Antibody recognition of a Bacillales cation transporter

The target was a cation transporter from Bacillales, possibly a single domain of it, with this sequence: MITAKMIVQNMKTEQDKQKVDAVLHDVWGVRQVEADLTTKEVLISYNENAASLHDFEQAIIDCGYQLAPQAE

The starting antibody Fv (heavy-chain residues prefixed H:, light-chain residues L:, target residues unprefixed, each chain numbered sequentially) was: VH: QVQLQQSGAELAKPGASVNLSCKASGYTFTNYYMHWVKQRPGQGLEWIGYIHAKYGFISYNQQFKDKATLTADKSSSTAYMQLSRLTYEDSSVYYCARLPIRPSGSPYAMDVWGTGTTVTVSS VL: DVLMTQIPLSLPVSLGDQASISCRSSQNLVLSYGYSYLEWYLQKPGQSPKLLIYKVSNLASGVPDRFSGSGSGTDFTLKISRVEAEDLGVYYCFQRYKRPLTFGSGTKLEIK

Backbone model:
């Protein structure tokens, strides 16, 4: 079980938060999703044997949001 | 097996509206986004937008937000696009294309495209 | 918007030639772990586009290994090691990183 953080740059409204939450919960192996509109932070807990961080990044990009680049 | 069958050619007058359909078969419709793409005669491809077949979330290219309306019917596995207030610039072939929602054995890309629907706007 | 510039716009070849098509994006397409959401599609005359390559260098199912993709950041290349008749058509690069999603202008691969 791994916890990871993503910054979703253009998640501005409660509707955006609901949409991000829905698409992340659709990724196989997810356990918990916590999104914060103020910080743009999305915390995920997932089974690393079923998914990777890349799968969650793909879900966010495909539903139309932008992610902050990983630090160097 | 996996197919996206698009509706037949449309001939319309300026100012009218048309409804285009894209019927999916051979796969689970709600596991994919449905994207729509425009191609003017002899020209390149333009992305119109998509609809999330499971949740109905929609994203439009801003250039098409007042032109196209996307819907989906889960019970018939069919995506629709209405084009409104048609002009000669809307004469094109319109494609639907699926994109996987989930990480699976499928490529994360538009791996299956529809047959295309030609819309001709003339007076 | 992310502008996708393809070079050349027309590429006349003889069968058996090597072909190289360039695609440049106006913005960096790199995401976590170095992935770029850059795809290549081929549209043969009278047909719908077909996926060739996704995530820069991964061949779609059924695509021959004479096709290859490479690049990073803003510069991407599709190569065909030996052109066959079935390879003729228009090649489009496509970025799926930032809305609106955008195609390159296309490169027509045709016989000399």
């Amino acid at each position: 079980m791994i916890t990871a953080k993503m910054i979703v740059q253009n998640m501005k409204t409660e509707q955006d938060k609901q949409k991000v939450d829905a698409v992340l919960h659709d990724v196989w192996g997810v356990r918990q999703v916590e999104a914060d509109l103020t910080t743009k932070e999305v915390l995920i807990s997932y089974n690393e044997n079923a998914a990777s961080l890349h799968d969650f990044e793909q879900a966010i990009i495909d539903c139309g949001y932008q992610l902050a680049p990983q630090a160097e | 097996q996996v197919q996206l069958q698009q509706s037949g050619a449309e001939l319309a007058k300026p100012g009218a509206s048309v409804n285009l359909s894209c019927k999916a078969s051979g796969y689970t419709f709600t596991n994919y986004y449905m994207h729509w793409v425009k191609q003017r005669p002899g020209q390149g491809l333009e992305w119109i937008g998509y609809i999330h077949a499971k949740y109905g979330f929609i994203s439009y290219n801003q250039q098409f937000k007042d032109k196209a309306t996307l819907t989906a019917d889960k019970s018939s596995s069919t995506a629709y696009m209405q084009l409104s207030r048609l002009t000669y610039e809307d004469s094109s072939v319109y494609y639907c294309a699926r994109l996987p929602i989930r990480p699976s054995g499928s490529p994360y890309a538009m791996d299956v495209w529809g047959t295309g629907t030609t819309v001709t706007v003339s007076s | 918007d992310v502008l996708m510039t393809q070079i050349p716009l027309s590429l006349p070849v003889s069968l058996g030639d090597q072909a190289s098509i360039s695609c440049r994006s106006s913005q960096n397409l790199v995401l976590s772990y170095g992935y770029s959401y850059l795809e290549w599609y081929l549209q043969k005359p009278g047909q719908s586009p077909k996926l060739l390559i996704y995530k820069v260098s991964n061949l779609a199912s059924g695509v021959p290994d004479r096709f290859s993709g490479s690049g990073s950041g803003t510069d991407f290349t599709l190569k065909i090691s030996r052109v066959e008749a079935e390879d003729l058509g228009v090649y489009y690069c496509f970025q799926r990183y930032k809305r609106p999603l955008t195609f390159g202008s296309g490169t027509k691969l045709e016989i000399k």

All structures and outcomes here were computed predictions, and none was measured in an experiment.

1. The first candidate changed L:arginine 99 to glutamine in CDR-L3. In the starting design, which served as the reference, the arginine lay against the target's loop residue Gly64 and hydrogen-bonded to its backbone. The modelled interface improved greatly, and the candidate became the reference. Glutamine stayed against Gly64 without the hydrogen bond. Elsewhere, H:Arg102 gained contact with Trp28, and H:Tyr33 lost its bond to the Cys63 backbone. A smaller, neutral side chain may have fitted this loop more easily, but the contacts did not explain so large a gain.

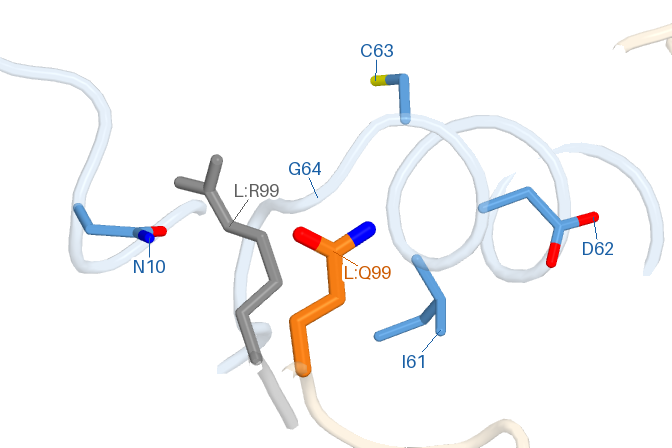
L:Arg99 to glutamine near Asp62, Cys63 and Gly64, with the old side chain in gray, the new one in orange and target residues in blue. Here and below, any dashes link polar atoms that lie close in one sampled model; the text follows the consensus of the predictions, so the two can differ.

2. Three changes were combined: H:phenylalanine 57 to valine in CDR-H2, H:tyrosine 108 to histidine in CDR-H3 and L:tyrosine 97 to histidine in CDR-L3. H:Phe57 had rested on Lys19 and Ala22, H:Tyr108 had contacted Gln58 and hydrogen-bonded to Asp62, and L:Tyr97 had grazed Ile61. The combination was expected to reduce affinity sharply and was dropped. The antibody could not be placed reliably on the target, so new contacts were unknown. Shrinking three aromatic side chains may have removed too much contact surface, though no single change could be blamed.

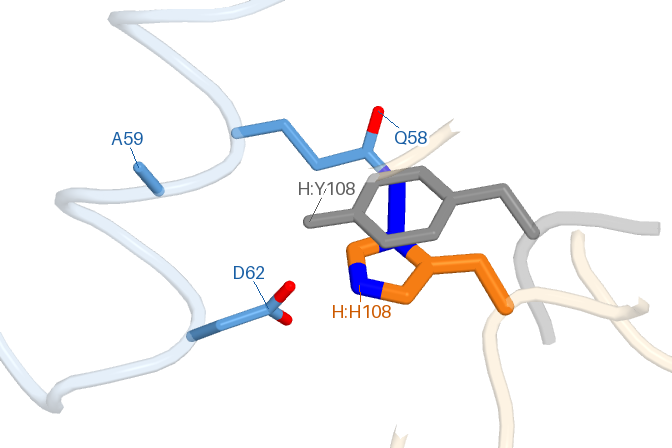
H:Tyr108 to histidine, shown with Gln58, Ala59 and Asp62.

3. This candidate changed H:tyrosine 55 to phenylalanine in CDR-H2, L:tyrosine 37 to leucine in CDR-L1 and L:arginine 96 to leucine in CDR-L3. H:Tyr55 had touched Ala22 and hydrogen-bonded to Asp26. L:Tyr37 had lain across His54, Gln58 and Ile61, while L:Arg96 had formed a salt bridge with Asp62. The changes were predicted to destabilize the complex severely, and the reference stood. No trustworthy binding geometry emerged. All three replacements removed polar groups, plausibly leaving the two aspartates short of partners, but their separate effects were unresolved.

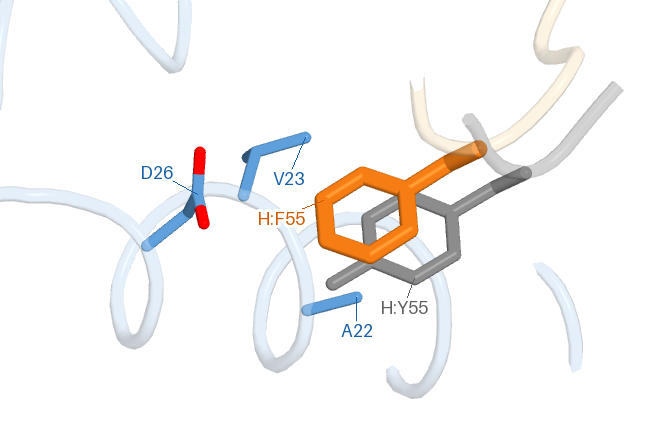
H:Tyr55 to phenylalanine beside Ala22, Val23 and Asp26.

4. Next came H:tyrosine 55 to glutamate, together with H:leucine 99 to phenylalanine and H:tyrosine 108 to phenylalanine in CDR-H3. The two tyrosines had hydrogen-bonded to Asp26 and Asp62, respectively, and H:Leu99 had sat against Asp62. The modelled interface deteriorated drastically, and none of the changes was kept. The antibody's placement was again uncertain. Glutamate may have repelled Asp26, or the phenylalanines may have crowded Asp62 while offering it no hydrogen bond.

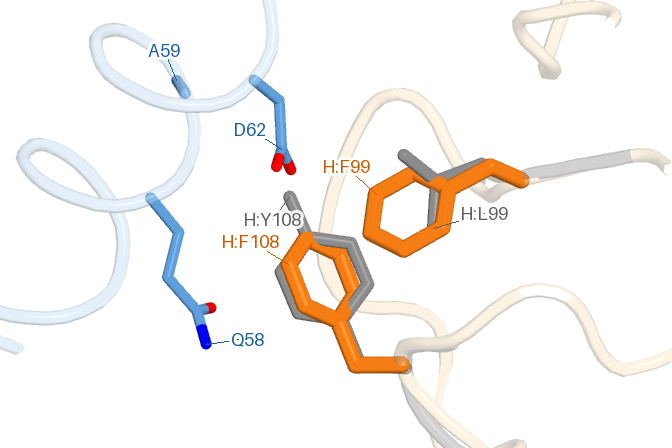
H:Tyr108 and H:Leu99, each changed to phenylalanine and overlaid on the reference pose, with Gln58, Ala59 and Asp62.

5. In CDR-L1, the candidate changed L:tyrosine 35 to isoleucine. The tyrosine had leaned on His54 in a target helix. This was expected to reduce affinity, so tyrosine remained. Isoleucine still touched His54, while L:Lys55 lost its hydrogen bond to that residue. A flat aromatic ring probably matched the histidine better than a branched aliphatic group did.

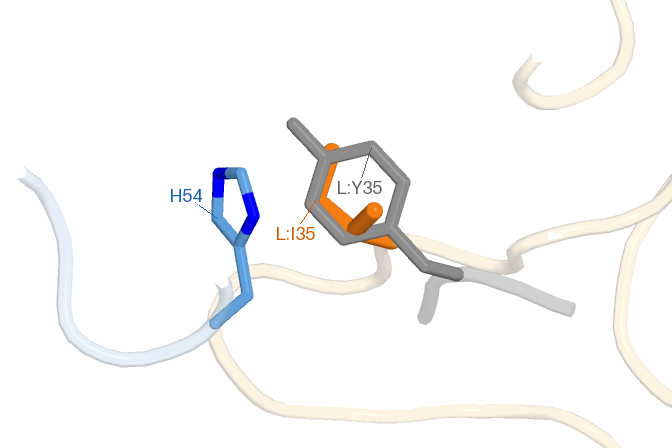
L:Tyr35 to isoleucine next to His54.

6. The change was H:proline 103 to serine in CDR-H3, where proline had contacted Val27 and Asp55. Predicted affinity was essentially unchanged, and the reference was retained. Serine hydrogen-bonded to Asp55, and L:Tyr33 picked up contact with Met6. The new bond may simply have offset the loss of proline's packing and rigidity.

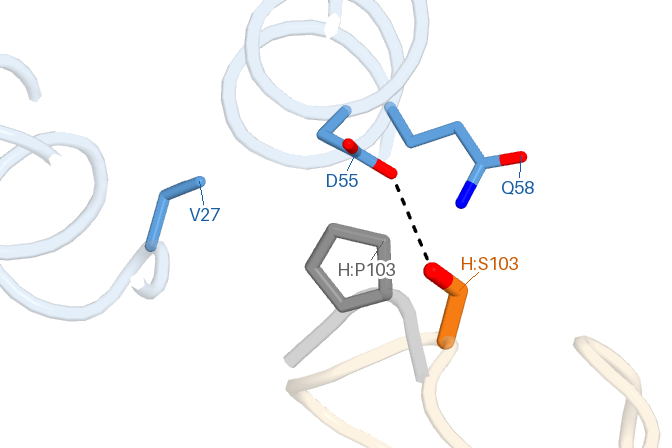
H:Pro103 to serine, shown with Val27, Asp55 and Gln58.

7. The same site was changed from H:proline 103 to lysine, again replacing the ring that touched Val27 and Asp55. This was predicted to stabilize the complex, and the candidate became the reference. Lysine formed a salt bridge with Asp55, and L:Lys98 gained contact with Gln66. Since neutral serine had brought no gain, a positive charge within reach of the aspartate was the likely advantage.

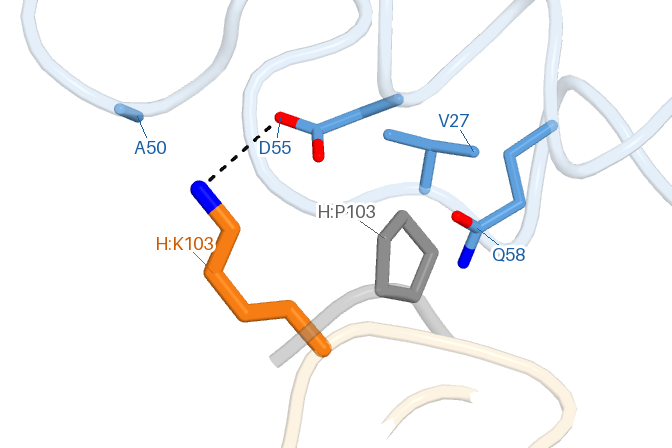
H:Pro103 to lysine among Val27, Ala50, Asp55 and Gln58.

8. This candidate joined H:isoleucine 101 to lysine and H:arginine 102 to valine in CDR-H3 with L:lysine 55 to leucine in CDR-L2. H:Ile101 had only skimmed Asp26, H:Arg102 had rested on Trp28, and L:Lys55 had hydrogen-bonded to His54 and Gln58. The modelled interface deteriorated, and the set was discarded. H:Lys101 remained marginal to Asp26, H:Val102 nestled among Val27, Asp55, Gln58 and Ala59, and L:Leu55 touched His54 without hydrogen bonding. Contacts shifted elsewhere too, including loss of the bond from the L:Tyr97 backbone to Gln66. The added nonpolar contact apparently did not repay the lost polar interactions, although no change was isolated.

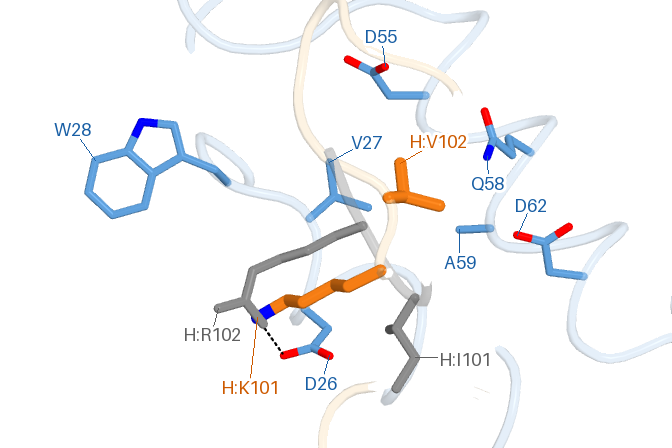
H:Arg102 to valine and H:Ile101 to lysine, with Asp26, Val27, Trp28, Asp55, Gln58 and Ala59.

9. H:tyrosine 108 to arginine was combined with L:leucine 31 to histidine and L:tyrosine 33 to arginine, the latter two in CDR-L1. H:Tyr108 had contacted Gln58, L:Leu31 had touched Ile61, and L:Tyr33 had covered Leu53 and Glu57. The combination was expected to enhance affinity, and all three changes entered the reference. H:Arg108 kept the Gln58 contact and added a salt bridge to Asp62. L:Arg33 paired with Glu57 and reached Gln70, while L:His31 lay against Leu67. H:Arg102 also gained a hydrogen bond to the Asp26 backbone. Two new charge pairs on an acidic helix offered a plausible explanation, but credit belonged to the set as a whole.

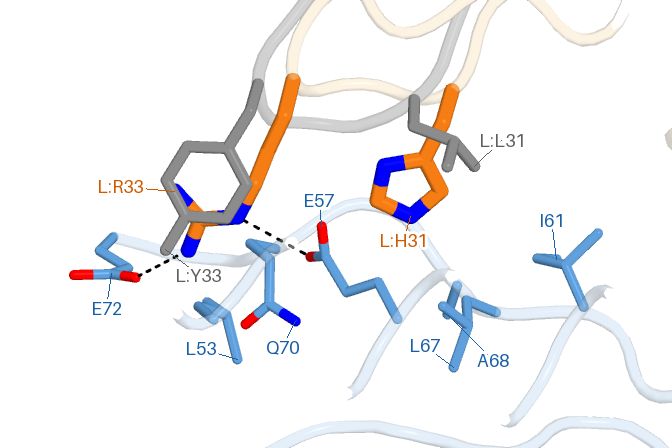
L:Tyr33 to arginine and L:Leu31 to histidine, with Leu53, Glu57, Ile61, Leu67 and Gln70.

10. The candidate changed H:lysine 103 to alanine. In the current reference, the lysine made only glancing contact with Trp28 and Asp55. Removing it was predicted to destabilize the complex, so lysine was kept. Alanine scarcely reached Asp55, and H:Arg102 lost its bond to the Asp26 backbone. As with the proline and serine comparisons, this suggested that positive charge near Asp55 helped, even without a close salt bridge.

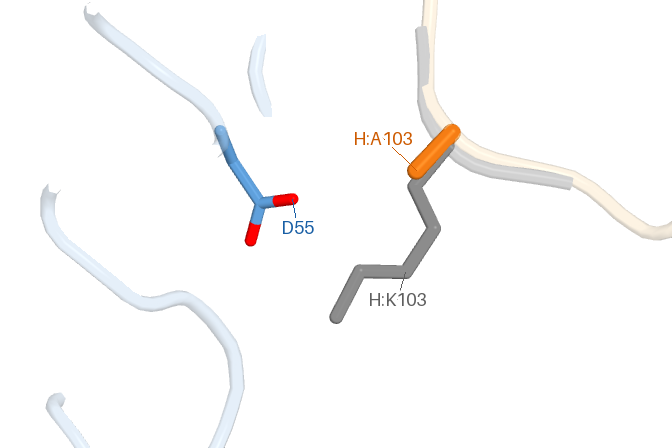
H:Lys103 to alanine near Asp55.

11. Here the change was L:tyrosine 97 to isoleucine. The tyrosine had pressed against Ile61, with its backbone hydrogen-bonded to Gln66. The modelled interface deteriorated, leaving the reference in place. Isoleucine merely brushed both residues. Hydrophobicity alone seemed insufficient, and the ring may have helped position the backbone for its hydrogen bond.

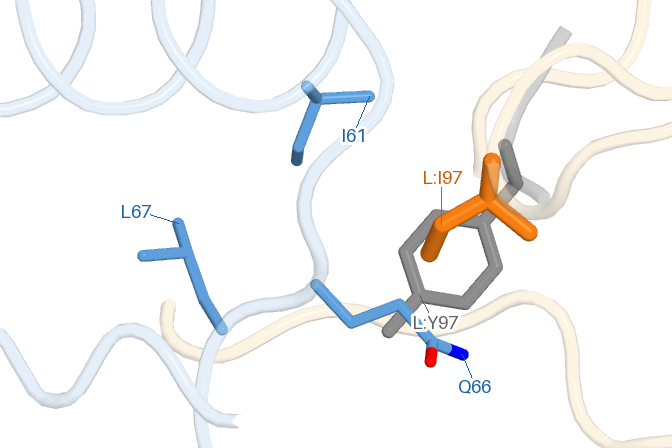
L:Tyr97 to isoleucine beside Ile61, Gln66 and Leu67.

12. This candidate changed L:arginine 96 to tryptophan, replacing a salt-bridge partner of Asp62. A large reduction in affinity was expected, and arginine was retained. Tryptophan lay against Asp62 with no charge to offer. The H:Arg102 salt bridge to Asp26, the L:Lys55 bond to Gln58 and the L:Tyr97 contact with Ile61 were also lost. L:Arg96 therefore appeared to anchor the wider interface, consistent with the leucine replacement in candidate 3, though tryptophan's bulk may have added to the damage.

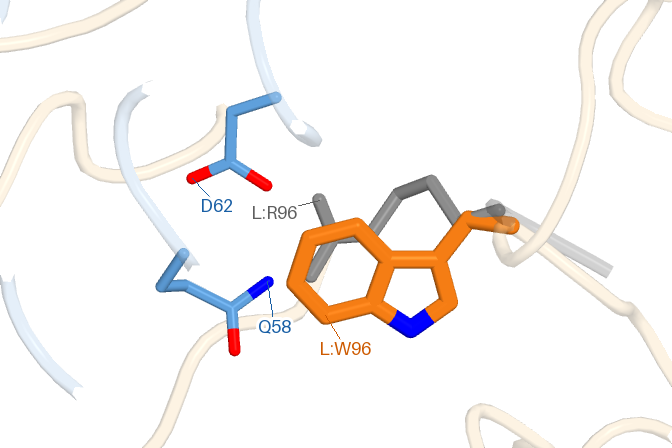
L:Arg96 to tryptophan, shown with Gln58 and Asp62.

13. The change was H:tyrosine 55 to lysine, at a position then resting on Ala22. The modelled interface held about level, and the change was not adopted. Lysine formed a salt bridge with Asp26 and a hydrogen bond to the Ala22 backbone, while H:His52 gained a bond to Asp26. Among other shifts, however, H:Lys54 lost its own salt bridge to Asp26, and L:Lys55 lost its bond to Gln58. One lysine seemed to have taken over from its neighbour, with little net benefit.

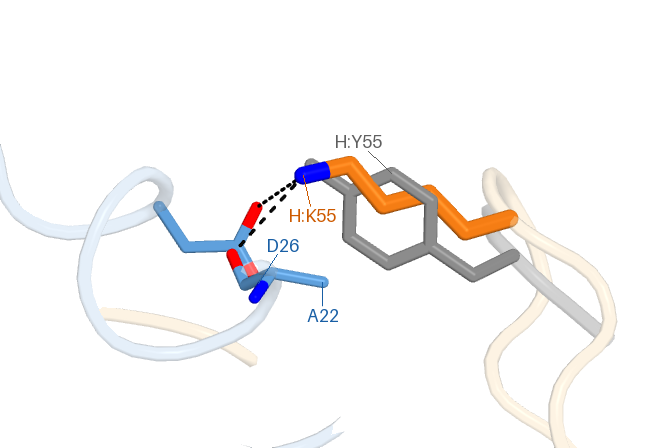
H:Tyr55 to lysine next to Ala22 and Asp26.

14. In CDR-L3, the candidate changed L:tyrosine 97 to arginine, again replacing the residue that contacted Ile61 and bonded to Gln66. This was predicted to destabilize the complex, and tyrosine stayed. Arginine made only faint contact with Ile61, Gln66 and Leu67, although L:Ser32 gained a hydrogen bond to Glu57. Like isoleucine, it lost both the close packing and the backbone bond, suggesting that this uncharged patch preferred tyrosine's shape.

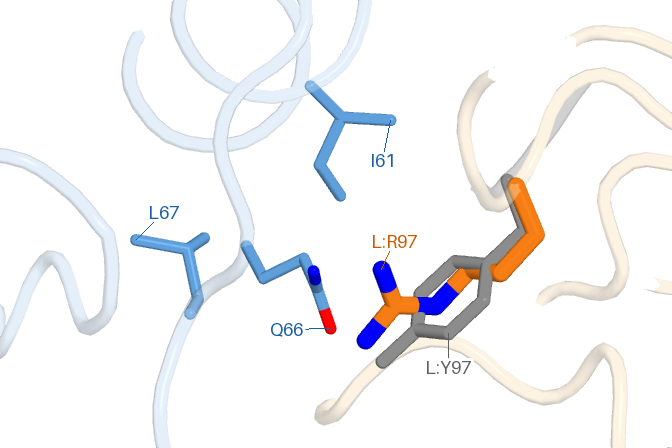
L:Tyr97 to arginine among Ile61, Gln66 and Leu67.

15. The candidate changed L:lysine 55 to histidine, where lysine had hydrogen-bonded to His54 and Gln58. Little effect on affinity was expected, and the reference was unchanged. Histidine kept the bond to Gln58 but not the one to His54. That second bond seemed dispensable, and a polar side chain may have been enough here.

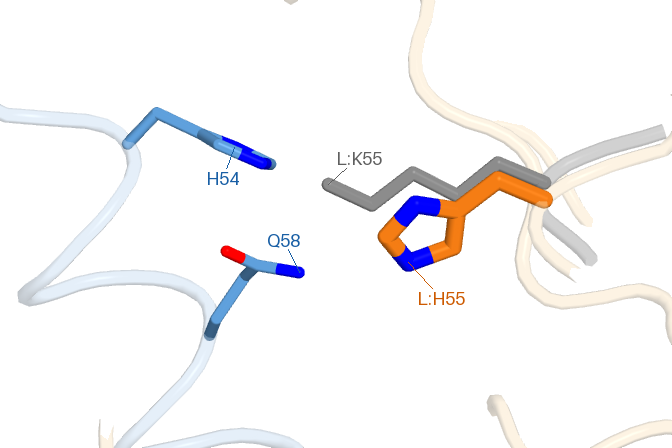
L:Lys55 to histidine beside His54 and Gln58.

The best design overall was candidate 9, carrying H:Lys103, H:Arg108, L:His31, L:Arg33 and L:Gln99. Its interface was predicted with confidence and was greatly improved over the start. Its sequence was: VH: QVQLQQSGAELAKPGASVNLSCKASGYTFTNYYMHWVKQRPGQGLEWIGYIHAKYGFISYNQQFKDKATLTADKSSSTAYMQLSRLTYEDSSVYYCARLPIRKSGSPRAMDVWGTGTTVTVSS VL: DVLMTQIPLSLPVSLGDQASISCRSSQNLVHSRGYSYLEWYLQKPGQSPKLLIYKVSNLASGVPDRFSGSGSGTDFTLKISRVEAEDLGVYYCFQRYKQPLTFGSGTKLEIK

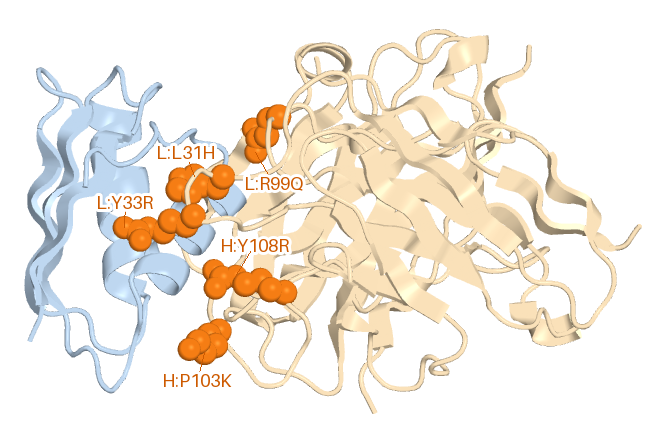
The whole final complex, with the target in pale blue, the antibody in pale orange and side chains that differ from the start as orange spheres.

The predictions favored positive side chains facing the target's acidic residues. The clearest cases were L:Arg96 against Asp62 and H:Lys103 near Asp55. H:Arg108 at Asp62 and L:Arg33 at Glu57 were favored as part of a set, while H:Lys54 and H:Arg102 paired with Asp26 in the final model. Between these charge pairs, the models preferred tyrosine at L:35 against His54 and at L:97 against Ile61. H:Phe57 and L:Tyr37 supplied further aromatic contact, though neither was tested alone. Beside Gly64, glutamine was strongly preferred to arginine at L:99, while L:55 accepted either lysine or histidine.

The predictions argued against replacing the Asp62 and Asp55 partners with nonpolar residues, giving up the rings at L:35 and L:97, or stripping several aromatic or polar groups at once. Nor did they reward positive charge indiscriminately: it brought no gain beside the already paired Asp26, and it was disfavored at L:97 and L:99, where it had no acidic partner.